Side-chain changes in a minibinder against a bacterial MXAN-0049 immunity domain protein

The starting design was an 87-residue helical minibinder, modelled against a bacterial Immunity MXAN-0049 protein domain-containing protein.

Target sequence: MYYSLDYKLDYDALGFQMVALGPTPAPEVAWTMGIRYPKPLAEPIECHLDPRSGPVMPDWIAGLTLFSQRFVDVLKSAGVRNMDIYDAVVIDRERDKRYTNYKAVNIIGRVSCADLERSEYVPDYEAPLMEFEKLVIDEGRTMGVPLFRLAESVGFILVSEQVKQAIEAAGLMGVRVVSLEDPSAY

Starting design: SALSKLKKYITSPSLLPELLAKIREVSKEFEDPDDLIEFGRETMEEVHKRLKGFELYEFVMERVRKTLKLNVRIFNAKFGLNGAYPF

The two are predicted to dock like this:
Amino acid sequence: MYYSLDYKLDYDALGFQMVALGPTPAPEVAWTMGIRYPKPLAEPIECHLDPRSGPVMPDWIAGLTLFSQRFVDVLKSAGVRNMDIYDAVVIDRERDKRYTNYKAVNIIGRVSCADLERSEYVPDYEAPLMEFEKLVIDEGRTMGVPLFRLAESVGFILVSEQVKQAIEAAGLMGVRVVSLEDPSAY
Amino acid sequence: SALSKLKKYITSPSLLPELLAKIREVSKEFEDPDDLIEFGRETMEEVHKRLKGFELYEFVMERVRKTLKLNVRIFNAKFGLNGAYPF
Repeated sequence: MYYSLDYKLDYDALGFQMVALGPTPAPEVAWTMGIRYPKPLAEPIECHLDPRSGPVMPDWIAGLTLFSQRFVDVLKSAGVRNMDIYDAVVIDRERDKRYTNYKAVNIIGRVSCADLERSEYVPDYEAPLMEFEKLVIDEGRTMGVPLFRLAESVGFILVSEQVKQAIEAAGLMGVRVVSLEDPSAY
Repeated sequence: SALSKLKKYITSPSLLPELLAKIREVSKEFEDPDDLIEFGRETMEEVHKRLKGFELYEFVMERVRKTLKLNVRIFNAKFGLNGAYPF
């Protein structure tokens, strides 16, 4: 059984948590498409926290796939092996702070497992950027991969039951794992 | 502004389907990725301001966010940009 993984919105507790790359971005990097970046990147990757962000730093910051080191460790211990991981520095200019406990994470690979006959999706879009209103997956096509991007919609990250339980047990902040039967997954 | 085209749909959670459809429509009008990102930020802030306290507030916020993110990815694909958003 697979679940949707995303960062969690909490405007009251966390503010608007988003980062942008620094003044030397790598525009050829396809961080959200499941494609390995073919050459080394300058590390640490400089990420600038949006000034509207609250002071509480979550385990997942939007703008890149920026995971805390703690979140990376949880995923690895749960058997996730398809992450290309880069050192990052998060720069909070408003509070004159720098954070080095985050990694830029490229989740590698796409798994084509959507059962389109049993799923509901918006007809105007096509793979790899379909918009689902209900996703049914063929678990036989997942090949047991514990965390992956859906090939039919690459922004949709799916996790196994084991990964879900590891995330929940760690008490991560700003991380949301929901059932595919939950309409808020879409 | 682009936000002004959405405001009437941000008056009740019951208008969520119309709001999502309008977000898709308006998102296609942008030519600058920074403007689309700022539209997304403004939209999320406005939904928060107007709908905080409603029973379905968190549900609406999550659905709007996912639609905005998908449309940013579609924009990038359309213009040959590569994924995550540096500014």

The binder's fourth helix lay across the target, offering basic side chains to target D6 and nonpolar ones to target L9, Y11, Y125 and L129. Helix 3 met target Y11, D50 and R52, helix 2 reached target E131, and the C-terminal loop added backbone hydrogen bonds. All structures and outcomes here were computed, and none was measured in an assay.

In comparison to the starting design, the variant carrying R63Y showed a large loss of predicted affinity. In helix 4, R63 had only grazed target P183, S184 and Y186, and with tyrosine the binder could not be placed reliably. Such light contacts did not explain so large an effect.

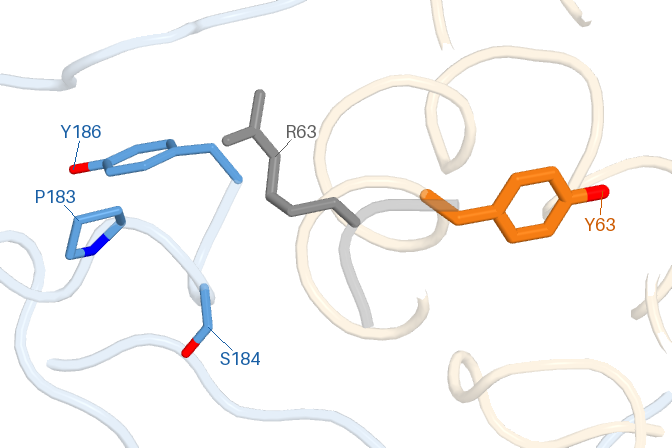
R63Y laid onto the earlier pose, with the old side chain gray, the new one orange, and target P183, S184 and Y186 blue. The close-ups each come from a single predicted structure, whose polar contacts are dashed; a bond that most other predictions lack is treated as absent in the text.

Relative to the starting design, E38Y was predicted to bind about the same. This helix 3 position lost its salt bridge to target R52, but binder E42 formed one instead, which may have compensated.

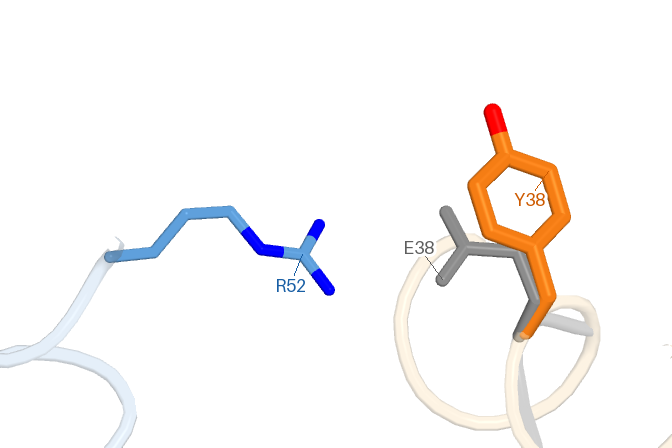
E38Y beside target R52.

Modelled affinity after H48E stood below that of the starting design. The helix 3 histidine had rested against target Y11, whereas glutamate found no lasting partner. A ring probably suited this aromatic surface better than a carboxylate did.

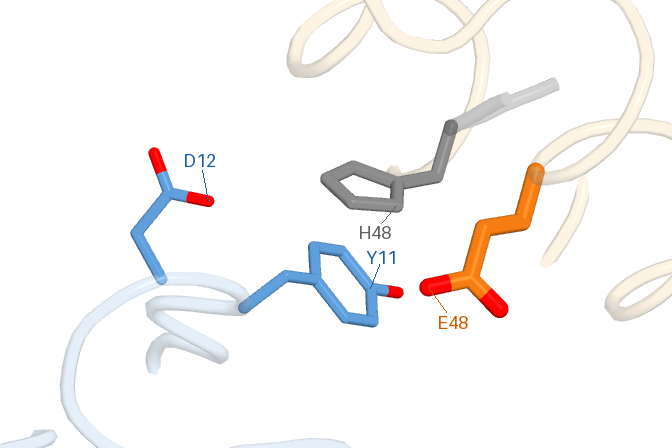
H48E with target Y11 and D12.

Given R41N and R73H together, predicted binding dropped sharply. Binder R41 had paired with target D50, and binder R73 had lain against target T32, L129 and G155. The variant yielded no dependable model of the complex, and the loss could not be assigned to either change.

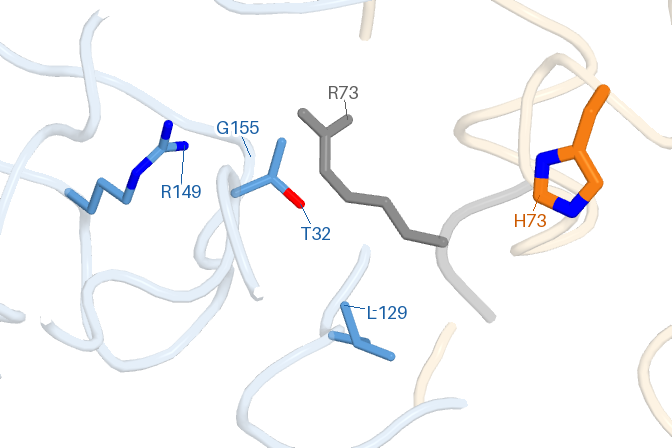
R73H laid onto the earlier pose, with target T32, L129, R149 and G155.

Swapped into the starting design, R24H and E38D impaired computed binding. In helix 2, histidine made only a hydrogen bond to target E131, where arginine had formed a salt bridge and also touched target Y125. Binder D38 did not hold target R52. Since E38Y had shed that bridge harmlessly, R24H was the likelier cause, although it was not tested alone.

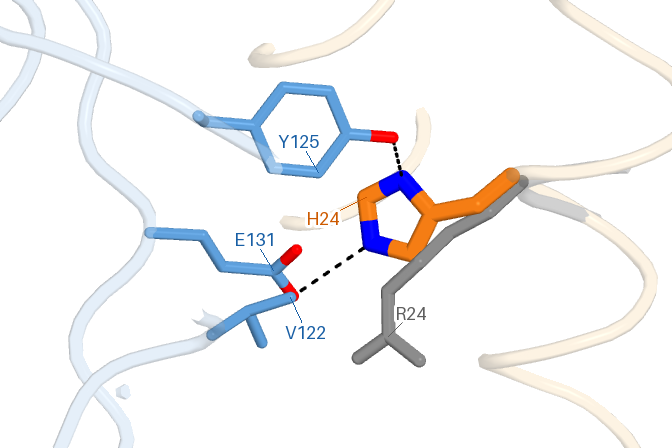
R24H with target V122, Y125 and E131.

Compared with the starting design, the R73S variant showed essentially no change in predicted affinity. Serine gave up most of this helix 4 position's packing but removed a positive charge near target R149. These effects, with new polar contacts elsewhere, may have balanced out.

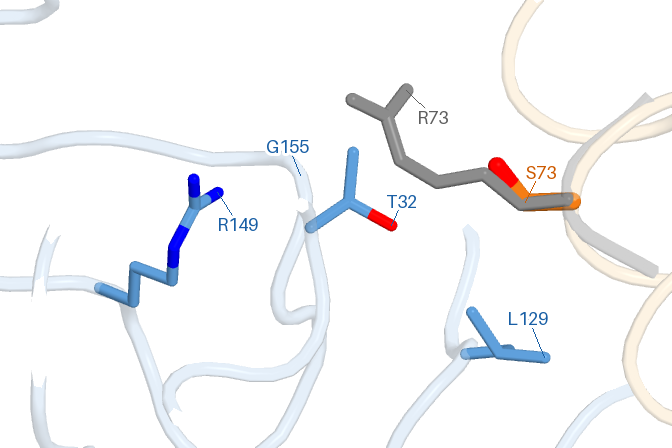
R73S among target T32, L129, R149 and G155.

K52R was expected to bind about as well as the starting design. Either side chain in this binder loop formed a salt bridge with target D12, as befits an exchange that conserves charge.

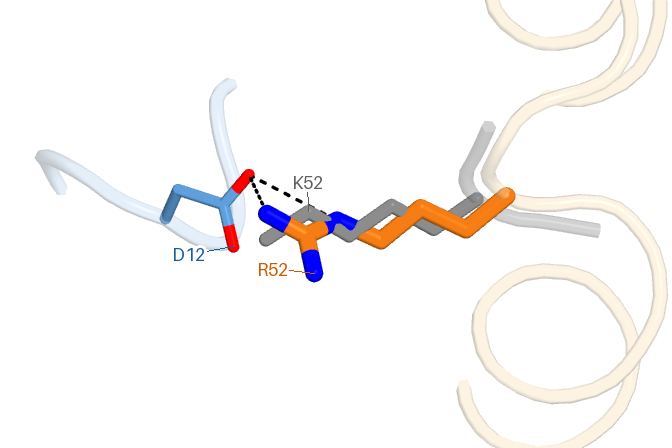
K52R beside target D12.

Predicted affinity after L20K stood above that of the starting design. The helix 2 leucine had made no stable target contact, whereas lysine bridged target E131 and E133, and binder R63 also paired with target E133. Better charge matching at this acidic patch probably explained the gain. This variant became the best design so far, and L20K was carried forward.

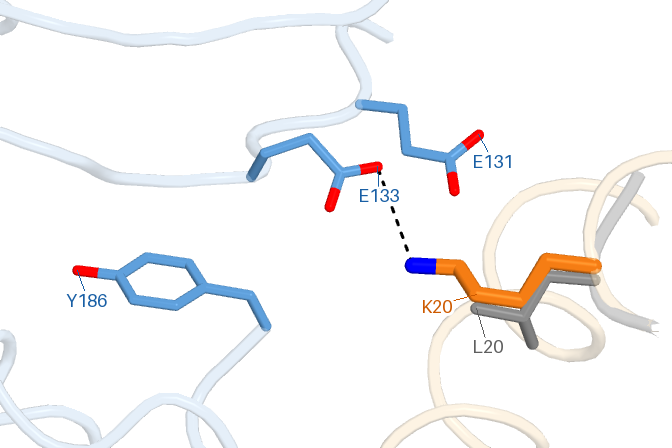
L20K with target E131, E133 and Y186.

With K66H and I74L added to that design, modelled binding dropped. Binder H66 made a hydrogen bond to target D6 in place of a salt bridge, while binder L74 preserved the packing against target Y125 and L129. The C-terminal loop also lost its backbone bond to target G63. The lost charge pair was a plausible cause, but the two helix 4 changes were not separated, and neither was kept.

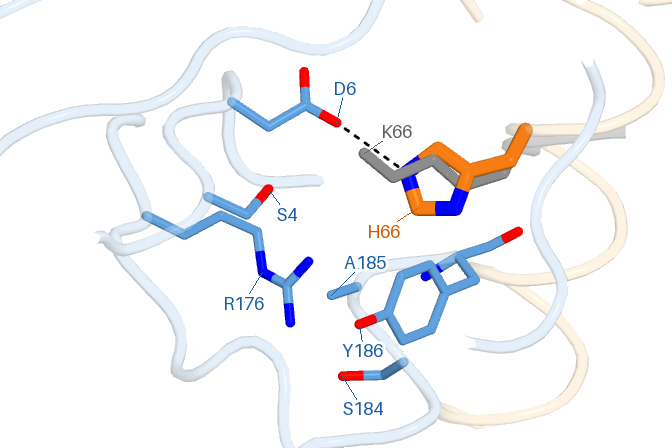
K66H with target S4, D6, R176, S184, A185 and Y186.

Introduced into the best design so far, F59V boosted predicted binding. The helix 4 phenylalanine had covered target P183 and S184, and valine touched only the proline. Binder E62 now reached target S184, and binder R65 bonded to the backbone of target Y7, so the smaller residue may have let the helix settle better. F59V was kept alongside L20K.

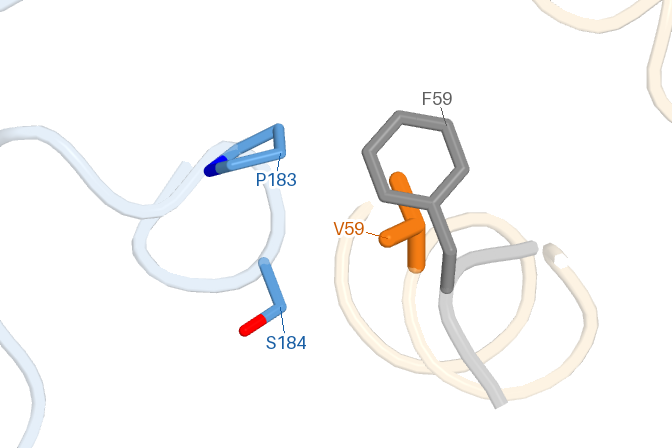
F59V beside target P183 and S184.

Against this new best, the variant carrying R41L and A77E showed about the same computed affinity. Leucine lost the bridge to target D50 but lay against target F16, M18 and R52 without the former like-charge pairing. In helix 4, E77 leaned on target L129, which alanine had only brushed. Gains and losses may have cancelled, and neither change was kept.

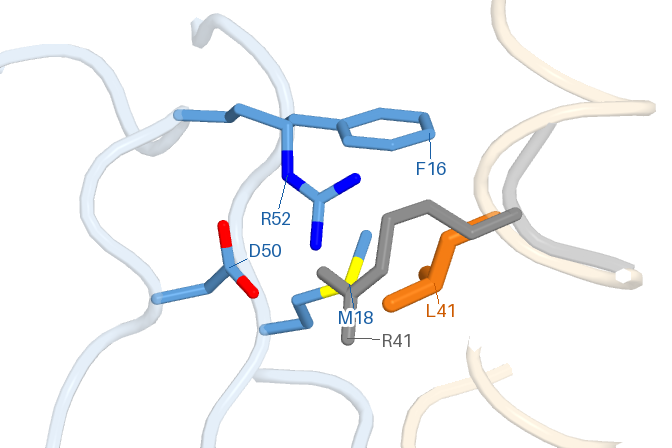
R41L among target F16, M18, D50 and R52.

Relative to the best design so far, K52H with R65W was predicted to bind about the same. The changes removed salt bridges to target D12 and D6, respectively. Tryptophan retained the packing against target Y7 and L9 and extended it to M18, perhaps making up the difference.

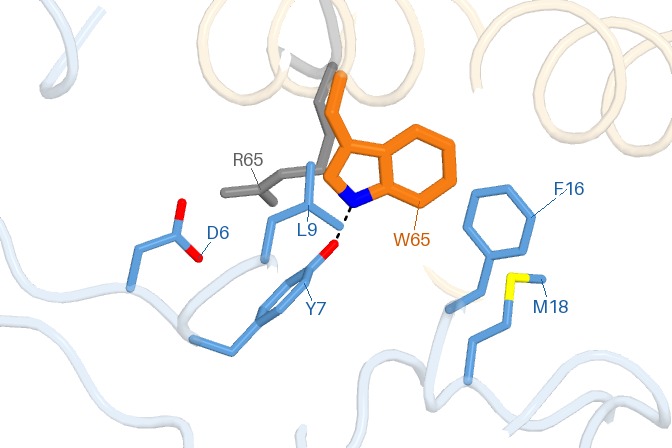
R65W with target D6, Y7, L9, F16 and M18.

Modelled affinity after R41Q stood level with that of the best design so far. Glutamine gave up the bridge to target D50 but touched target M18 and hydrogen-bonded to target R52. As with leucine, this suggested that a positive charge was dispensable between these oppositely charged neighbours.

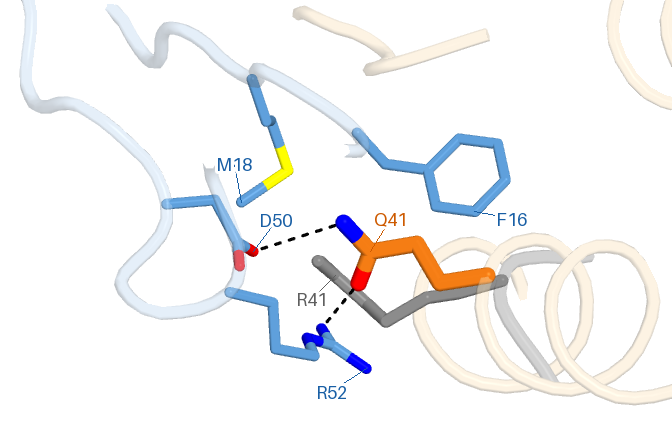
R41Q among target F16, M18, D50 and R52.

Given M44L, predicted binding stayed level. Both nonpolar side chains at this helix 3 position only skimmed target L9 and Y11, leaving the interface much as it was.

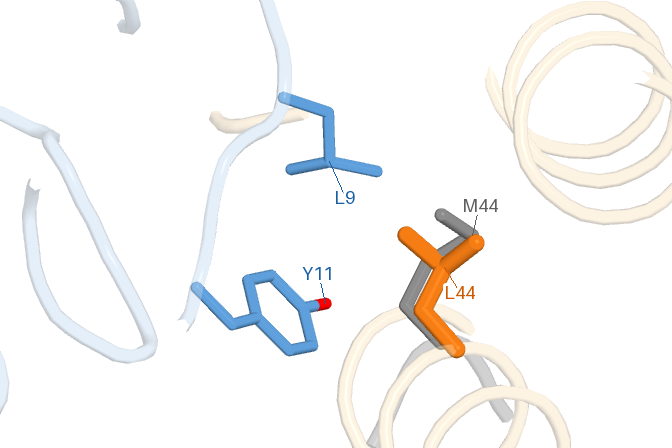
M44L near target L9 and Y11.

Swapped into the best design so far, T67S did not appreciably alter computed binding. The helix 4 threonine had hydrogen-bonded to target E131, which serine scarcely reached. That bond may have mattered little because binder K20 and R24 already engaged the same glutamate.

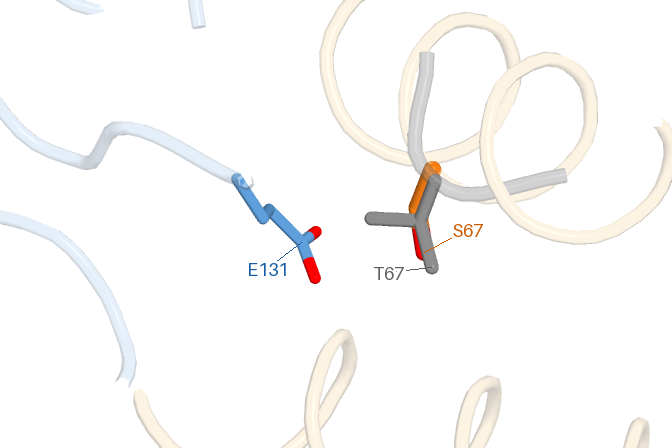
T67S beside target E131.

In comparison to the best design so far, the variant carrying M61F and Y85P showed a gain in predicted affinity. In helix 4, phenylalanine lay against target L9 and Y11, where methionine had met only the tyrosine. In the C-terminal loop, proline lost the packing against target T32 and, having no amide hydrogen, probably could not sustain the backbone bond to target G63, which also disappeared. Fuller nonpolar packing or a stiffer loop could have helped, but neither change was isolated. Both were kept.

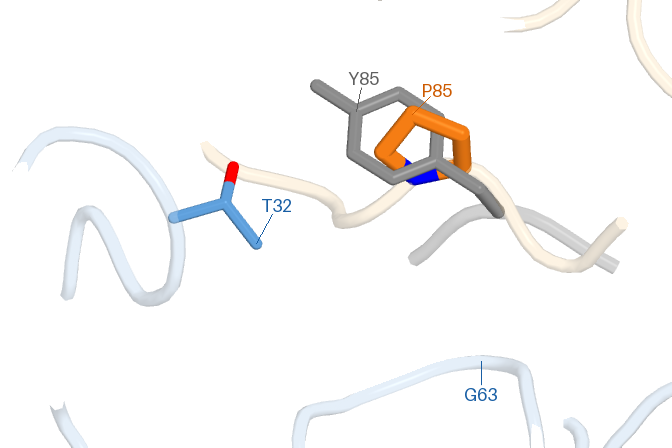
Y85P with target T32 and G63.

The best design overall carried L20K, F59V, M61F and Y85P. It was predicted to bind far better than the starting design, with a confidently modelled interface.

Final design: SALSKLKKYITSPSLLPELKAKIREVSKEFEDPDDLIEFGRETMEEVHKRLKGFELYEVVFERVRKTLKLNVRIFNAKFGLNGAPPF

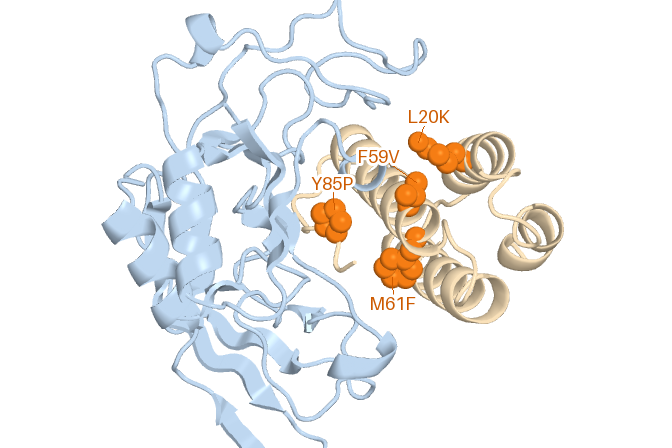
The final complex, with the target pale blue, the binder pale orange and the side chains that differ from the start as orange spheres.

The predictions favored a binder that met the target's acidic sites with long basic side chains: binder K20, R24 and R63 at target E131 and E133, and probably binder K66 at target D6. They also favored valine over phenylalanine at position 59, against target P183, and histidine over glutamate at 48, against target Y11. Phenylalanine at 61, over target L9 and Y11, was favored in combination with proline at 85. Binder L70 and I74 supplied nonpolar packing against target Y125 and L129, although the need for it went untested.

Binder positions 38, 41, 44, 52, 65, 67, 73 and 77 each tolerated at least one replacement, sometimes as part of a pair. The changes to avoid, by these predictions, were tyrosine at 63, glutamate at 48, and the pairs R41N with R73H, R24H with E38D, and K66H with I74L.